# Changing a minibinder against an acyl-CoA thioesterase

The target is an acyl-CoA thioesterase from Actinomycetota.

Target sequence: MLYEHRIRIRYGECDMQRVVFNAHYLAYCDDAVDCWMRQTLGGDLHEVGFDCMVKRAEITWMRGATFGNDMVVRLGVTKFGVTSFEVLAEGFINGDEKSFEANLLYVSTVPGEAKATPVPAFVREKLGAYSR

Starting minibinder sequence: SAAMISPRLTKKSPTEFDVALVDRAGVVSERAKLSGVEVIVKDADGKETKVPVKAKLKKGAPGVSPVTLDVDPEALRGIVRLRMDFPNLFPS

The predicted pose of the binder on its target:
Amino acid sequence: MLYEHRIRIRYGECDMQRVVFNAHYLAYCDDAVDCWMRQTLGGDLHEVGFDCMVKRAEITWMRGATFGNDMVVRLGVTKFGVTSFEVLAEGFINGDEKSFEANLLYVSTVPGEAKATPVPAFVREKLGAYSR
Amino acid sequence: SAAMISPRLTKKSPTEFDVALVDRAGVVSERAKLSGVEVIVKDADGKETKVPVKAKLKKGAPGVSPVTLDVDPEALRGIVRLRMDFPNLFPS
């Protein structure tokens, strides 16, 4: 199944600059992923003993996407490694027009450190329920 | 400190943006590093082409790295994909 997150788009966030670098889409992805992990893992990530850090972000803008007031981000895990997992997030304007994809590679880290560690079993199980 | 660290971009021009790593408390103190930047453009016929770019990073405000893409801005018209690698992690 996929996780869905709804965002109200503010007027200035949909300007013509989306053609070159619409940085707002990364912020939307960050918000969606944060909500997804907190809801799915049962609270503040630090308190549940799971830290992660982005290693790669790849964003693709869909040319010709229209202007809208609402975005739905749909996301799920595409792959688990030993210390890493990949998430595909897709943004839809007004509920059905796809405007972007984001492929995000996260690394599981030792809490409070920028040091890779195996993805905890409970994280793999709970986040893996939202797969593509 | 928050548990999830993610990238944030602030666009300044077609070839210039700030990159930061953020958590729920804001910009983290460690500056974002980039080991690779890849740009793909799509022409009117739908053909995708990789644009040769080099990213020049500078030291900005705390935790912020200004980035300039060393390329003619016209080569970025029709940008469809941006990939960034963040080598801020130490191996386990």
């Amino acid at each position: 199944m996929l996780y869905e997150h709804r965002i109200r788009i503010r007027y200035g966030e949909c300007d013509m600059q989306r053609v070159v670098f619409n940085a707002h889409y990364l912020a939307y992805c960050d918000d969606a992923v944060d909500c997804w992990m907190r809801q799915t893992l049962g609270g503040d990530l630090h308190e549940v003993g799971f830290d992660c850090m982005v290693k790669r972000a790849e964003i693709t803008w869909m040319r010709g996407a229209t202007f809208g007031n609402d975005m739905v981000v749909r996301l799920g895990v595409t792959k688990f490694g030993v210390t890493s997992f990949e998430v595909l997030a897709e943004g839809f304007i007004n509920g059905d027009e796809k405007s972007f994809e984001a492929n995000l590679l996260y690394v599981s880290t030792v809490p409070g450190e920028a040091k890779a560690t195996p993805v905890p079993a409970f994280v793999r199980e709970k986040l893996g329920a939202y797969s593509r | 400190s928050a548990a999830m660290i993610s990238p944030r971009l602030t666009k300044k021009s077609p070839t210039e943006f700030d990159v930061a790593l953020v958590d729920r408390a804001g910009v983290v103190s460690e500056r974002a590093k980039l080991s690779g930047v890849e740009v793909i453009v799509k022409d009117a016929d739908g053909k995708e082409t990789k644009v040769p770019v080099k990213a020049k990073l500078k030291k900005g405000a705390p935790g912020v790295s200004p980035v300039t893409l060393d390329v003619d801005p016209e080569a970025l018209r029709g940008i469809v994909r941006l990939r960034m690698d963040f080598p801020n992690l130490f191996p386990s």

All structures and binding effects described here are computed predictions, not measurements.

## Design 1: p.Arg24Tyr, p.Leu82Asn, p.Arg83Ala

In the starting binder, our first parent sequence, Arg24 forms a salt bridge from a loop to target Asp34. On binder strand 7, Leu82 rests against target Phe21 and Trp61, and Arg83 against target Arg56 and Glu58.

Predicted binding with these changes worsens sharply, so they are dropped. The binder cannot be placed reliably. Putting polar asparagine against two aromatic rings is a plausible cost, but any of the changes could contribute.

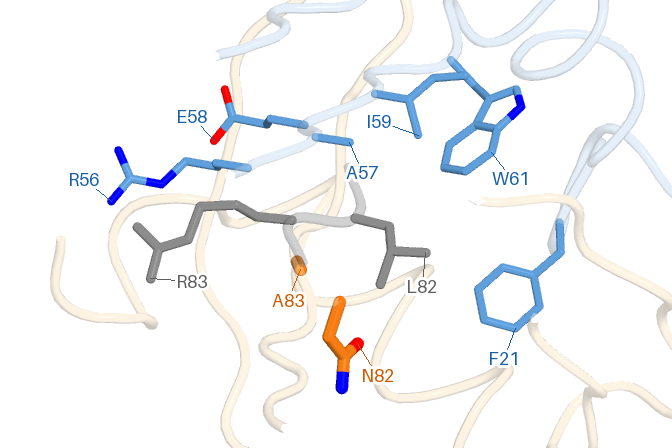
Changes p.Leu82Asn and p.Arg83Ala laid onto the parent's pose near target Phe21, Glu58 and Trp61, with old side chains gray, new ones orange and target residues blue. Throughout, dashed lines are the polar contacts of just the one model drawn; a bond that most other predictions lack is treated as absent in the text.

## Design 2: p.Ile5Tyr, p.Asp85Glu

Binder Ile5, on strand 1, pairs its backbone with target Cys52 and Val54 and touches Met53. Binder Asp85 makes a salt bridge with target Arg56.

In our computational screen, the pair is predicted to strengthen binding, and this becomes the parent sequence. Tyr5 keeps the same partners, and Glu85 lies against Arg56 without the bridge. Binder Arg24 gains a bridge to target Asp31, while binder Arg8 loses one to target Asp30. These exchanges do not clearly explain the gain.

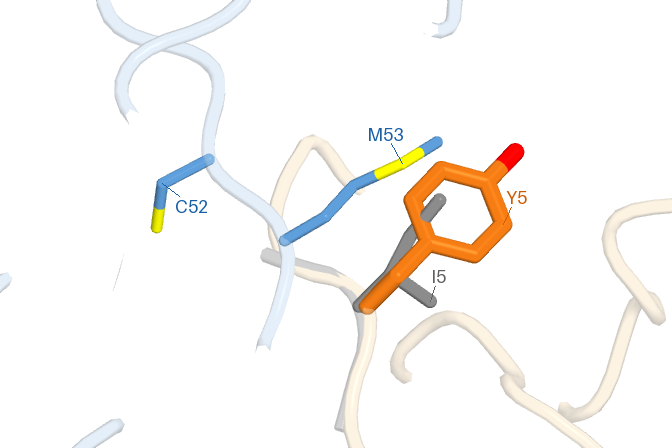
Change p.Ile5Tyr beside target Cys52 and Met53.

## Design 3: p.Phe17Arg, p.Phe90Met

Binder Phe17, on strand 2, meets target Phe21, while binder Phe90 reaches from a loop to target Lys55, Val107 and Ala116.

With the parent sequence as the baseline, these changes greatly lower predicted affinity and are discarded. Arg17 finds no lasting partner, Met90 only grazes the target, and the binder shifts. Losing one or both rings probably loosens the hydrophobic contacts that position it.

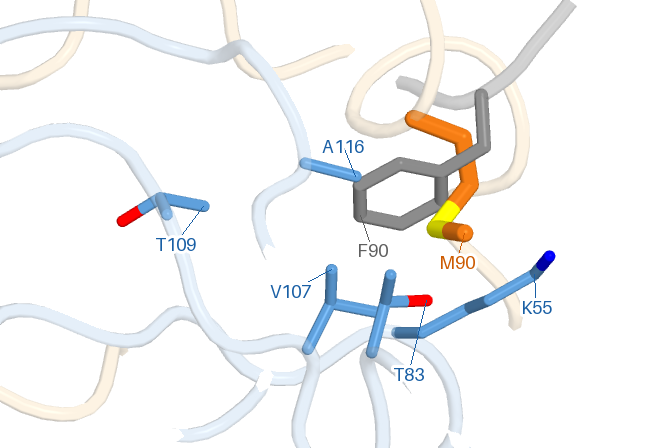
Change p.Phe90Met near target Lys55, Val107 and Ala116.

## Design 4: p.Ala3His, p.Glu85Trp

Ala3, in the binder's N-terminal loop, touches target Leu45, His46 and Asp51 and hydrogen-bonds to the Cys52 backbone. Binder Glu85 lies along target Arg56.

The pair appears inconsequential for modelled binding, and the parent sequence stays. His3 keeps all but the Leu45 contact, and Trp85 still meets Arg56, suggesting that position 85 does not need a negative charge.

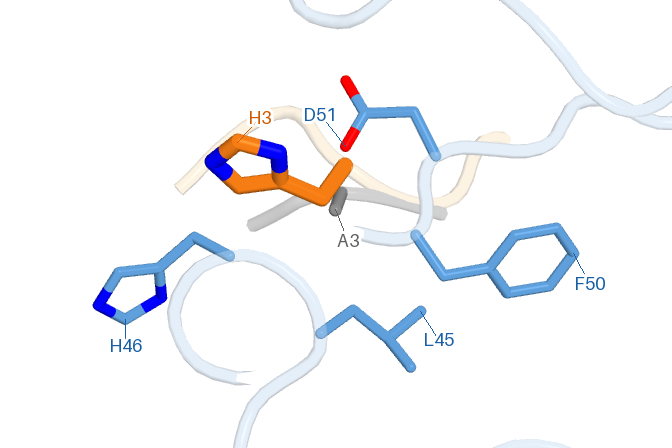
Change p.Ala3His beside target Leu45, His46 and Asp51.

## Design 5: p.Arg24Asn, p.Glu85Asp, p.Phe86Gln

Binder Arg24 bridges to target Asp31 and Asp34, and binder Glu85 touches target Arg56. Next along the strand, Phe86 leans on target Lys55 and pairs with its backbone.

Computed binding with this trio worsens greatly, and none is kept. Asn24 loses hold of the target, Asp85 stays against Arg56, and Gln86 bonds to the backbone of target Val54 and Lys55 without reproducing the ring's packing. The lost charge pairs and nonpolar surface are both likely costs.

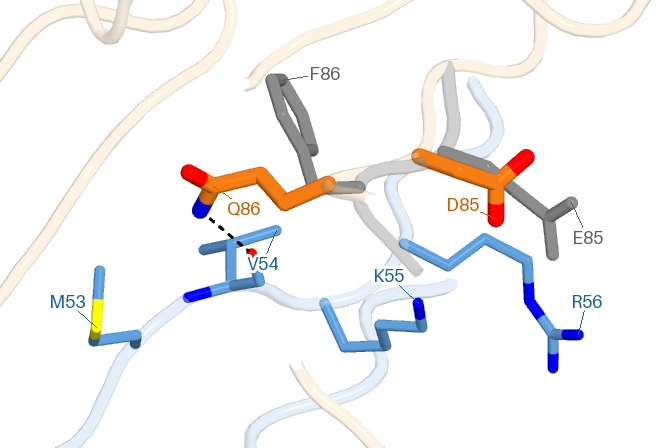
Changes p.Phe86Gln and p.Glu85Asp along target Val54, Lys55 and Arg56.

## Design 6: p.Lys42Asp, p.Val80Trp

Binder Lys42, on strand 3, hydrogen-bonds through its backbone to target Arg63. Binder Val80 pairs with the backbone of target Trp61.

Our screen predicts essentially unchanged binding, so the parent sequence stands. Trp80 keeps the pairing and adds contact with target Phe21 and Trp61, while Asp42 disengages. The effects may cancel, or both may be small.

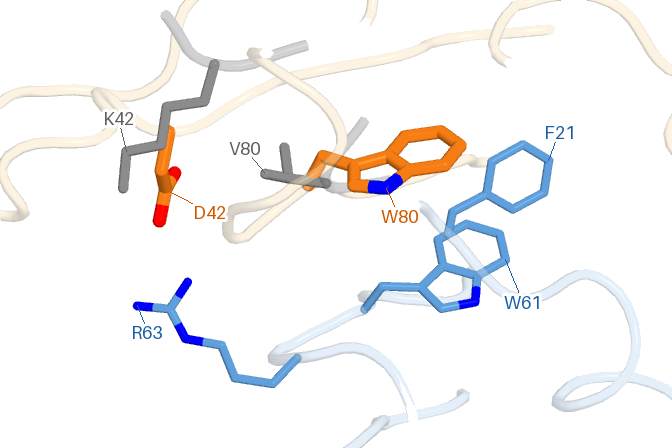
Changes p.Val80Trp and p.Lys42Asp near target Phe21, Trp61 and Arg63.

## Design 7: p.Lys11Tyr, p.Leu89Tyr

Binder Lys11, on strand 1, lies against target Phe21, and binder Leu89, in a loop, against target Met53.

The two tyrosines keep predicted affinity at the parent's level and are not adopted. Tyr11 touches target Val19 and Ala23 and bonds to the Val19 backbone, while Tyr89 moves to target Ala114. They seem to trade old contacts for others of similar worth.

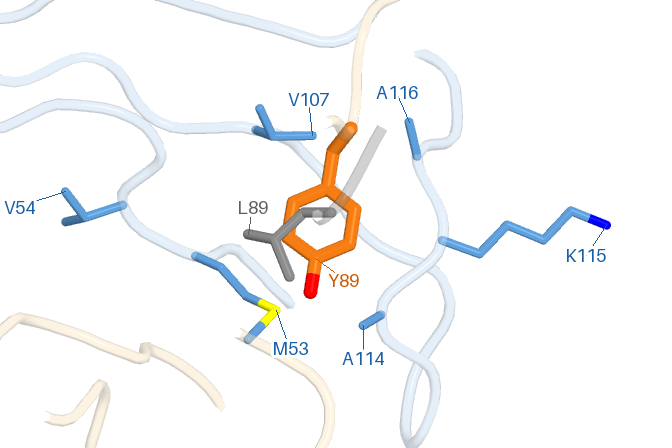
Change p.Leu89Tyr near target Met53, Val107 and Ala114.

## Design 8: p.Ser6Asp, p.Lys42Ser, p.Arg83Glu

Binder Ser6 hydrogen-bonds to target Asp30, and the backbone of binder Lys42 to target Arg63. Binder Arg83 bridges to target Glu58, though it also sits near the like-charged Arg56.

The combination appears highly detrimental to predicted binding and is dropped. No dependable placement emerges, so we cannot read new contacts. From the parent's geometry I suspect repulsion, since the new carboxylates would face target Asp30 and Glu58.

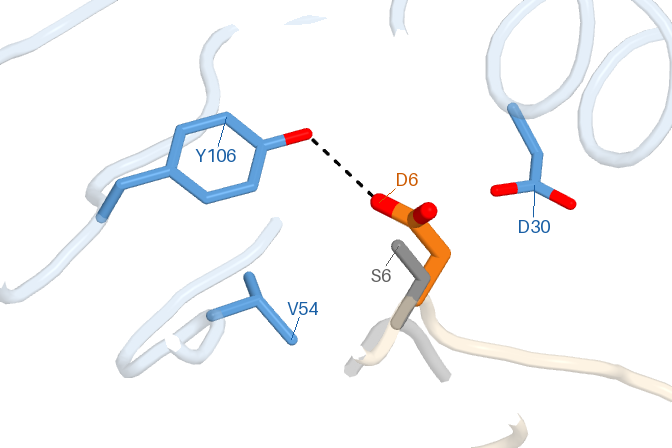
Change p.Ser6Asp with target Asp30, Val54 and Tyr106.

## Design 9: p.Arg24Tyr, p.Ile79Lys, p.Met84Phe

Binder Arg24 engages target Asp31 and Asp34. On binder strand 7, Ile79 touches target Phe21, and Met84 pairs with the backbone of target Ala57.

Modelled binding with these changes worsens markedly, and the parent sequence remains. Tyr24 has no stable contact, Lys79 lies against target Thr60 and Met62, and Phe84 keeps the backbone bond. The missing arginine salt bridges are again a likely cause, though not an isolated one.

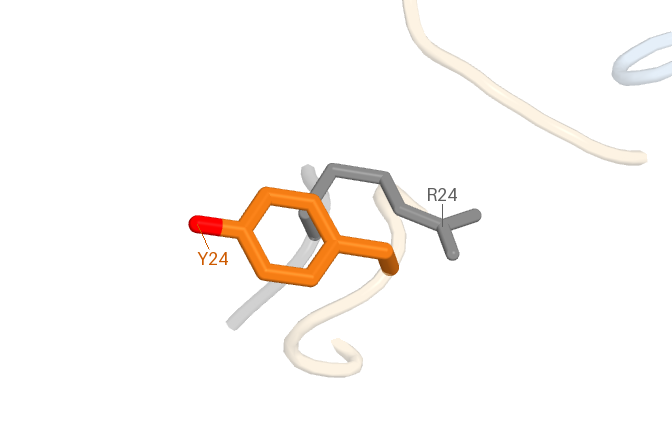
Change p.Arg24Tyr with the old binder laid onto the new pose and no target residue near enough to draw.

## Design 10: p.Met4Phe, p.Arg81Met, p.Glu85Phe

Binder Met4 nestles among target Asp34, Met37, Cys52 and Tyr106. Binder Arg81 touches target Glu58 and hydrogen-bonds to Thr60, and binder Glu85 meets target Arg56.

These changes are predicted to leave binding about the same and are not retained. Phe4 additionally reaches target Val33 and Leu45, Met81 keeps its neighbors without the hydrogen bond, and Phe85 stays on Arg56. Binder Ala3 and Tyr5 lose their backbone bonds to target Cys52, which may offset the extra packing.

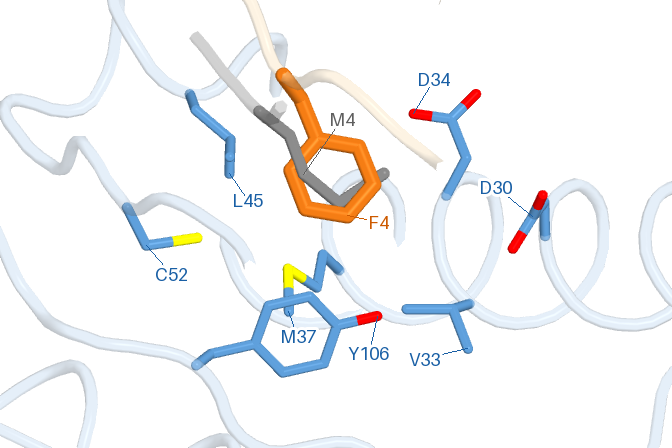
Change p.Met4Phe among target Val33, Met37, Leu45, Cys52 and Tyr106.

## Design 11: p.Tyr5Ile, p.Ile79Ser, p.Pro87Asp

Binder Tyr5 touches target Met53 and pairs with Cys52 and Val54. Binder Ile79 contacts target Phe21, while Pro87, farther along strand 7, has no regular partner.

Relative to the parent sequence, the trio raises predicted affinity, and all three are carried forward. Ile5 keeps Met53 and Val54, and the backbone of binder Met4 now bonds to target Asp51 and Cys52. Ser79 hydrogen-bonds to the backbone of target Trp61, and Asp87 just brushes target Lys55. The rearranged bonds or a loose attraction to that lysine could help, but their shares cannot be separated.

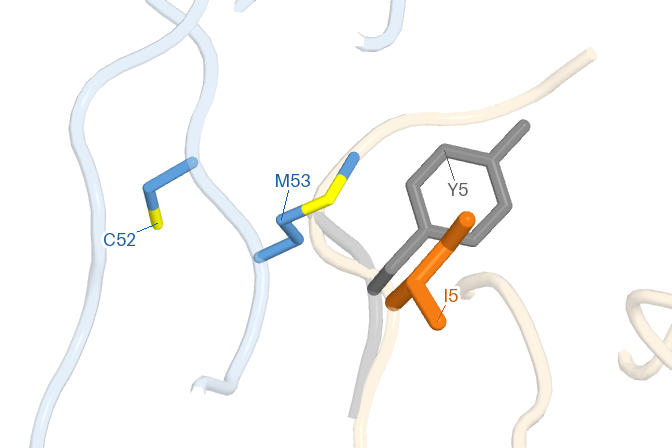
Change p.Tyr5Ile beside target Cys52 and Met53.

## Design 12: p.Ile5Met, p.Arg31Leu

Binder Ile5 sits on target Met53 and pairs with Val54. Binder Arg31, in a loop, touches target Ala114.

The pair appears neutral for computed binding and is set aside. Met5 keeps both contacts and adds a backbone bond to target Cys52 as binder Met4 loses its own, while Leu31 meets target Glu113. Isoleucine, tyrosine and methionine all fit position 5, probably because each covers Met53 while preserving strand pairing.

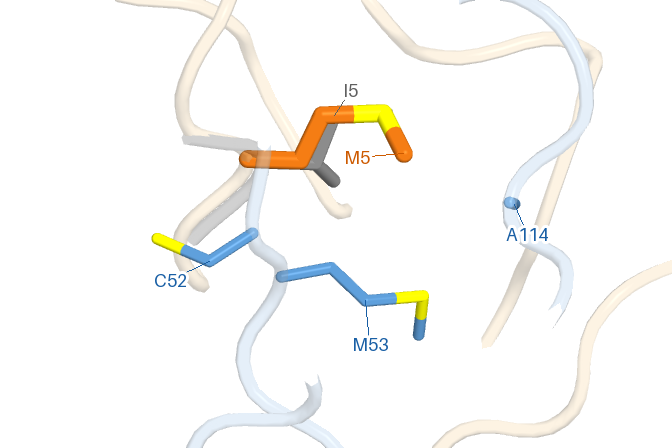
Change p.Ile5Met near target Cys52, Met53 and Ala114.

## Design 13: p.Ala2Ser, p.Asp72Glu

Both positions lie in binder loops: Ala2 skims target His46, and Asp72 has no persistent target contact.

Predicted binding with these changes holds, and the parent sequence is retained. Ser2 and Glu72 are just as peripheral, which likely explains the result. Binder Ser79 swaps its bond to target Trp61 for contact with Met62 at no evident cost.

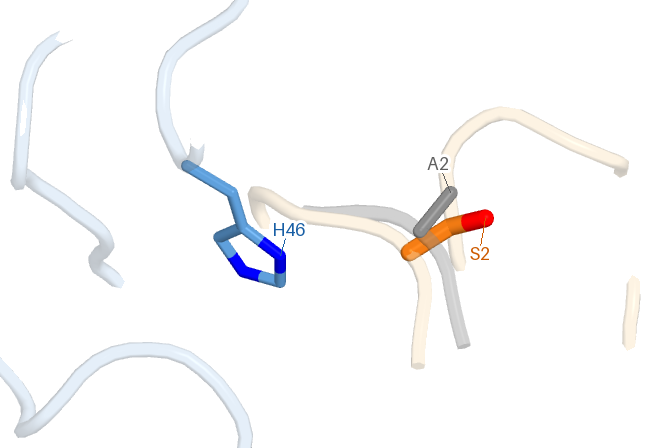
Change p.Ala2Ser beside target His46.

## Design 14: p.Pro7Ala, p.Ser79Ile

Binder Pro7, on strand 1, fits against target Leu26 and Val54. Binder Ser79 bonds to the backbone of target Trp61.

The screen predicts no real difference in binding, so neither change is kept. Ala7 and Ile79 make only glancing contacts. Unless the changes compensate for each other, the serine's hydrogen bond is unlikely to explain the gain in design 11 alone.

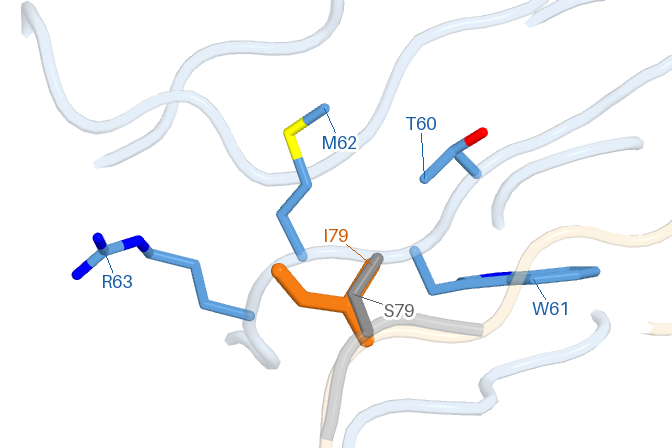
Change p.Ser79Ile near target Thr60, Trp61 and Met62.

## Design 15: p.Ala2Ser, p.Ser29Ala

Binder Ala2 lies at the fringe of target His46, and binder Ser29 occupies a loop with no consistent target partner.

These changes keep expected affinity at baseline, and the parent sequence stays. Neither new residue engages the target steadily, so there is presumably little to gain or lose.

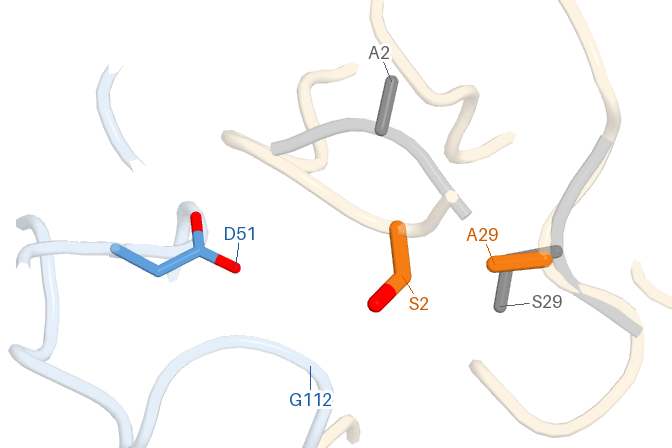
Changes p.Ala2Ser and p.Ser29Ala with target Asp51 and Gly112.

## Design 16: p.Phe86Lys, p.Asp87Gly

Binder Phe86 lies across target Val54, Lys55 and Arg56, with its backbone bonded to Lys55. Binder Asp87 lightly touches the same lysine.

The pair appears strongly detrimental to modelled binding and is rejected. Lys86 keeps the backbone bonds and touches target Met53 and Lys55 but loses Val54 and Arg56, while Gly87 remains marginal. Replacing a ring with a positive charge and removing an acid probably suits this basic patch poorly, and glycine may loosen the strand.

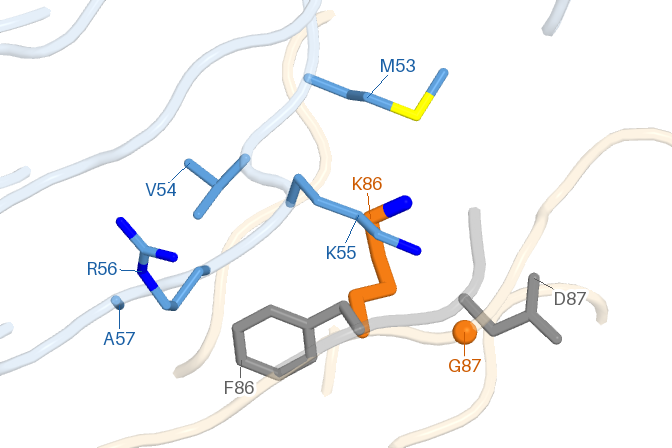
Changes p.Phe86Lys and p.Asp87Gly along target Met53, Val54, Lys55 and Arg56.

## Design 17: p.Arg24Lys, p.Leu82Ile

In the current parent sequence, Arg24 bridges to target Asp30, Asp31 and Asp34. Binder Leu82 contacts target Ile59 and Trp61 and pairs with the Ile59 backbone.

Computed binding with this pair worsens, and both are dropped. Lys24 touches Asp34 but forms no salt bridge. Ile82 keeps the backbone bond and Trp61, with its side chain meeting target Phe21 instead of Ile59. Charge alone may not replace arginine's broad guanidinium group, although the branched isoleucine could also cost something.

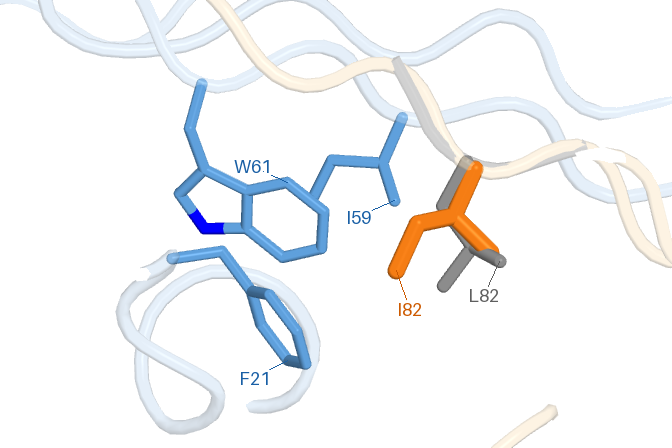
Change p.Leu82Ile among target Phe21, Ile59 and Trp61.

## Design 18: p.Leu9Asp, p.Leu82Ile

Binder Leu9, on strand 1, rests against target Leu26 and Trp61, and binder Leu82 against target Ile59 and Trp61.

The pair is predicted to weaken binding and is not kept. Asp9 makes no lasting contact, Ile82 again turns to target Phe21, and the binder's N-terminal contacts rearrange. A carboxylate probably suits this hydrophobic patch badly, but p.Leu82Ile is shared with design 17 and may contribute to both losses.

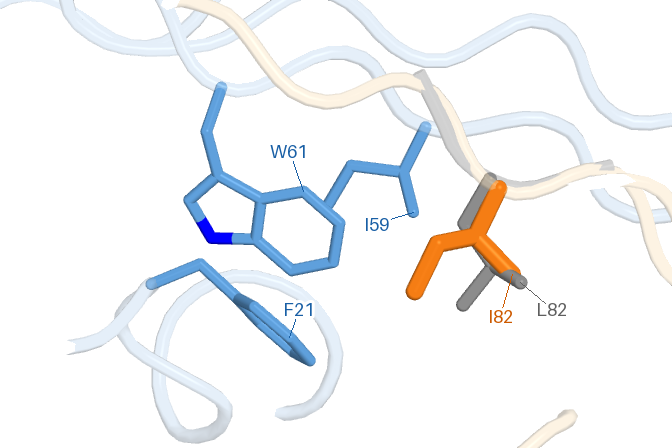
Change p.Leu82Ile with target Phe21, Ile59 and Trp61.

## The resulting binder

The best sequence overall is design 11, with far better predicted binding than the start. It carries p.Ile79Ser, p.Asp85Glu and p.Pro87Asp, position 5 having returned to isoleucine, and its interface is modelled with confidence.

Final sequence: SAAMISPRLTKKSPTEFDVALVDRAGVVSERAKLSGVEVIVKDADGKETKVPVKAKLKKGAPGVSPVTLDVDPEALRGSVRLRMEFDNLFPS

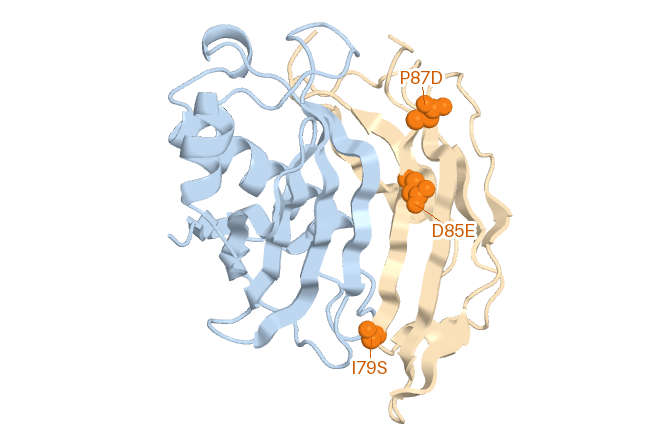
The final complex, with the target pale blue, the binder pale orange and side chains that differ from the start as orange spheres.

## What this target wants from a binder

The predictions favor backbone pairing along the target stretch from Cys52 to Trp61. Binder Met4 and Ile5 pair with target Cys52 and Val54, while binder Val80, Leu82, Met84 and Phe86 pair with target Trp61, Ile59, Ala57 and Lys55, respectively.

Side-chain preferences are inferences, because every design combines changes. The models favor arginine at binder position 24, facing the target's acidic helix, a small neutral hydrogen-bonding residue at 6, and arginine at 83 near target Glu58. They favor leucines at 9 and 82 and phenylalanine at 17 against the hydrophobic surface of target Phe21, Leu26, Ile59 and Trp61. Phenylalanines also suit 86 and 90, and an acid at 87 may help near target Lys55. Binder positions 2, 3, 5 and 85 tolerate variety, and extra aromatic bulk at 4, 11, 80 or 89 brings no evident predicted gain.

The predictions argue against placing acids opposite target Asp30 or Glu58, putting polar or charged residues at binder positions 9, 17, 82 and 86, and giving up binder Arg24, even for lysine.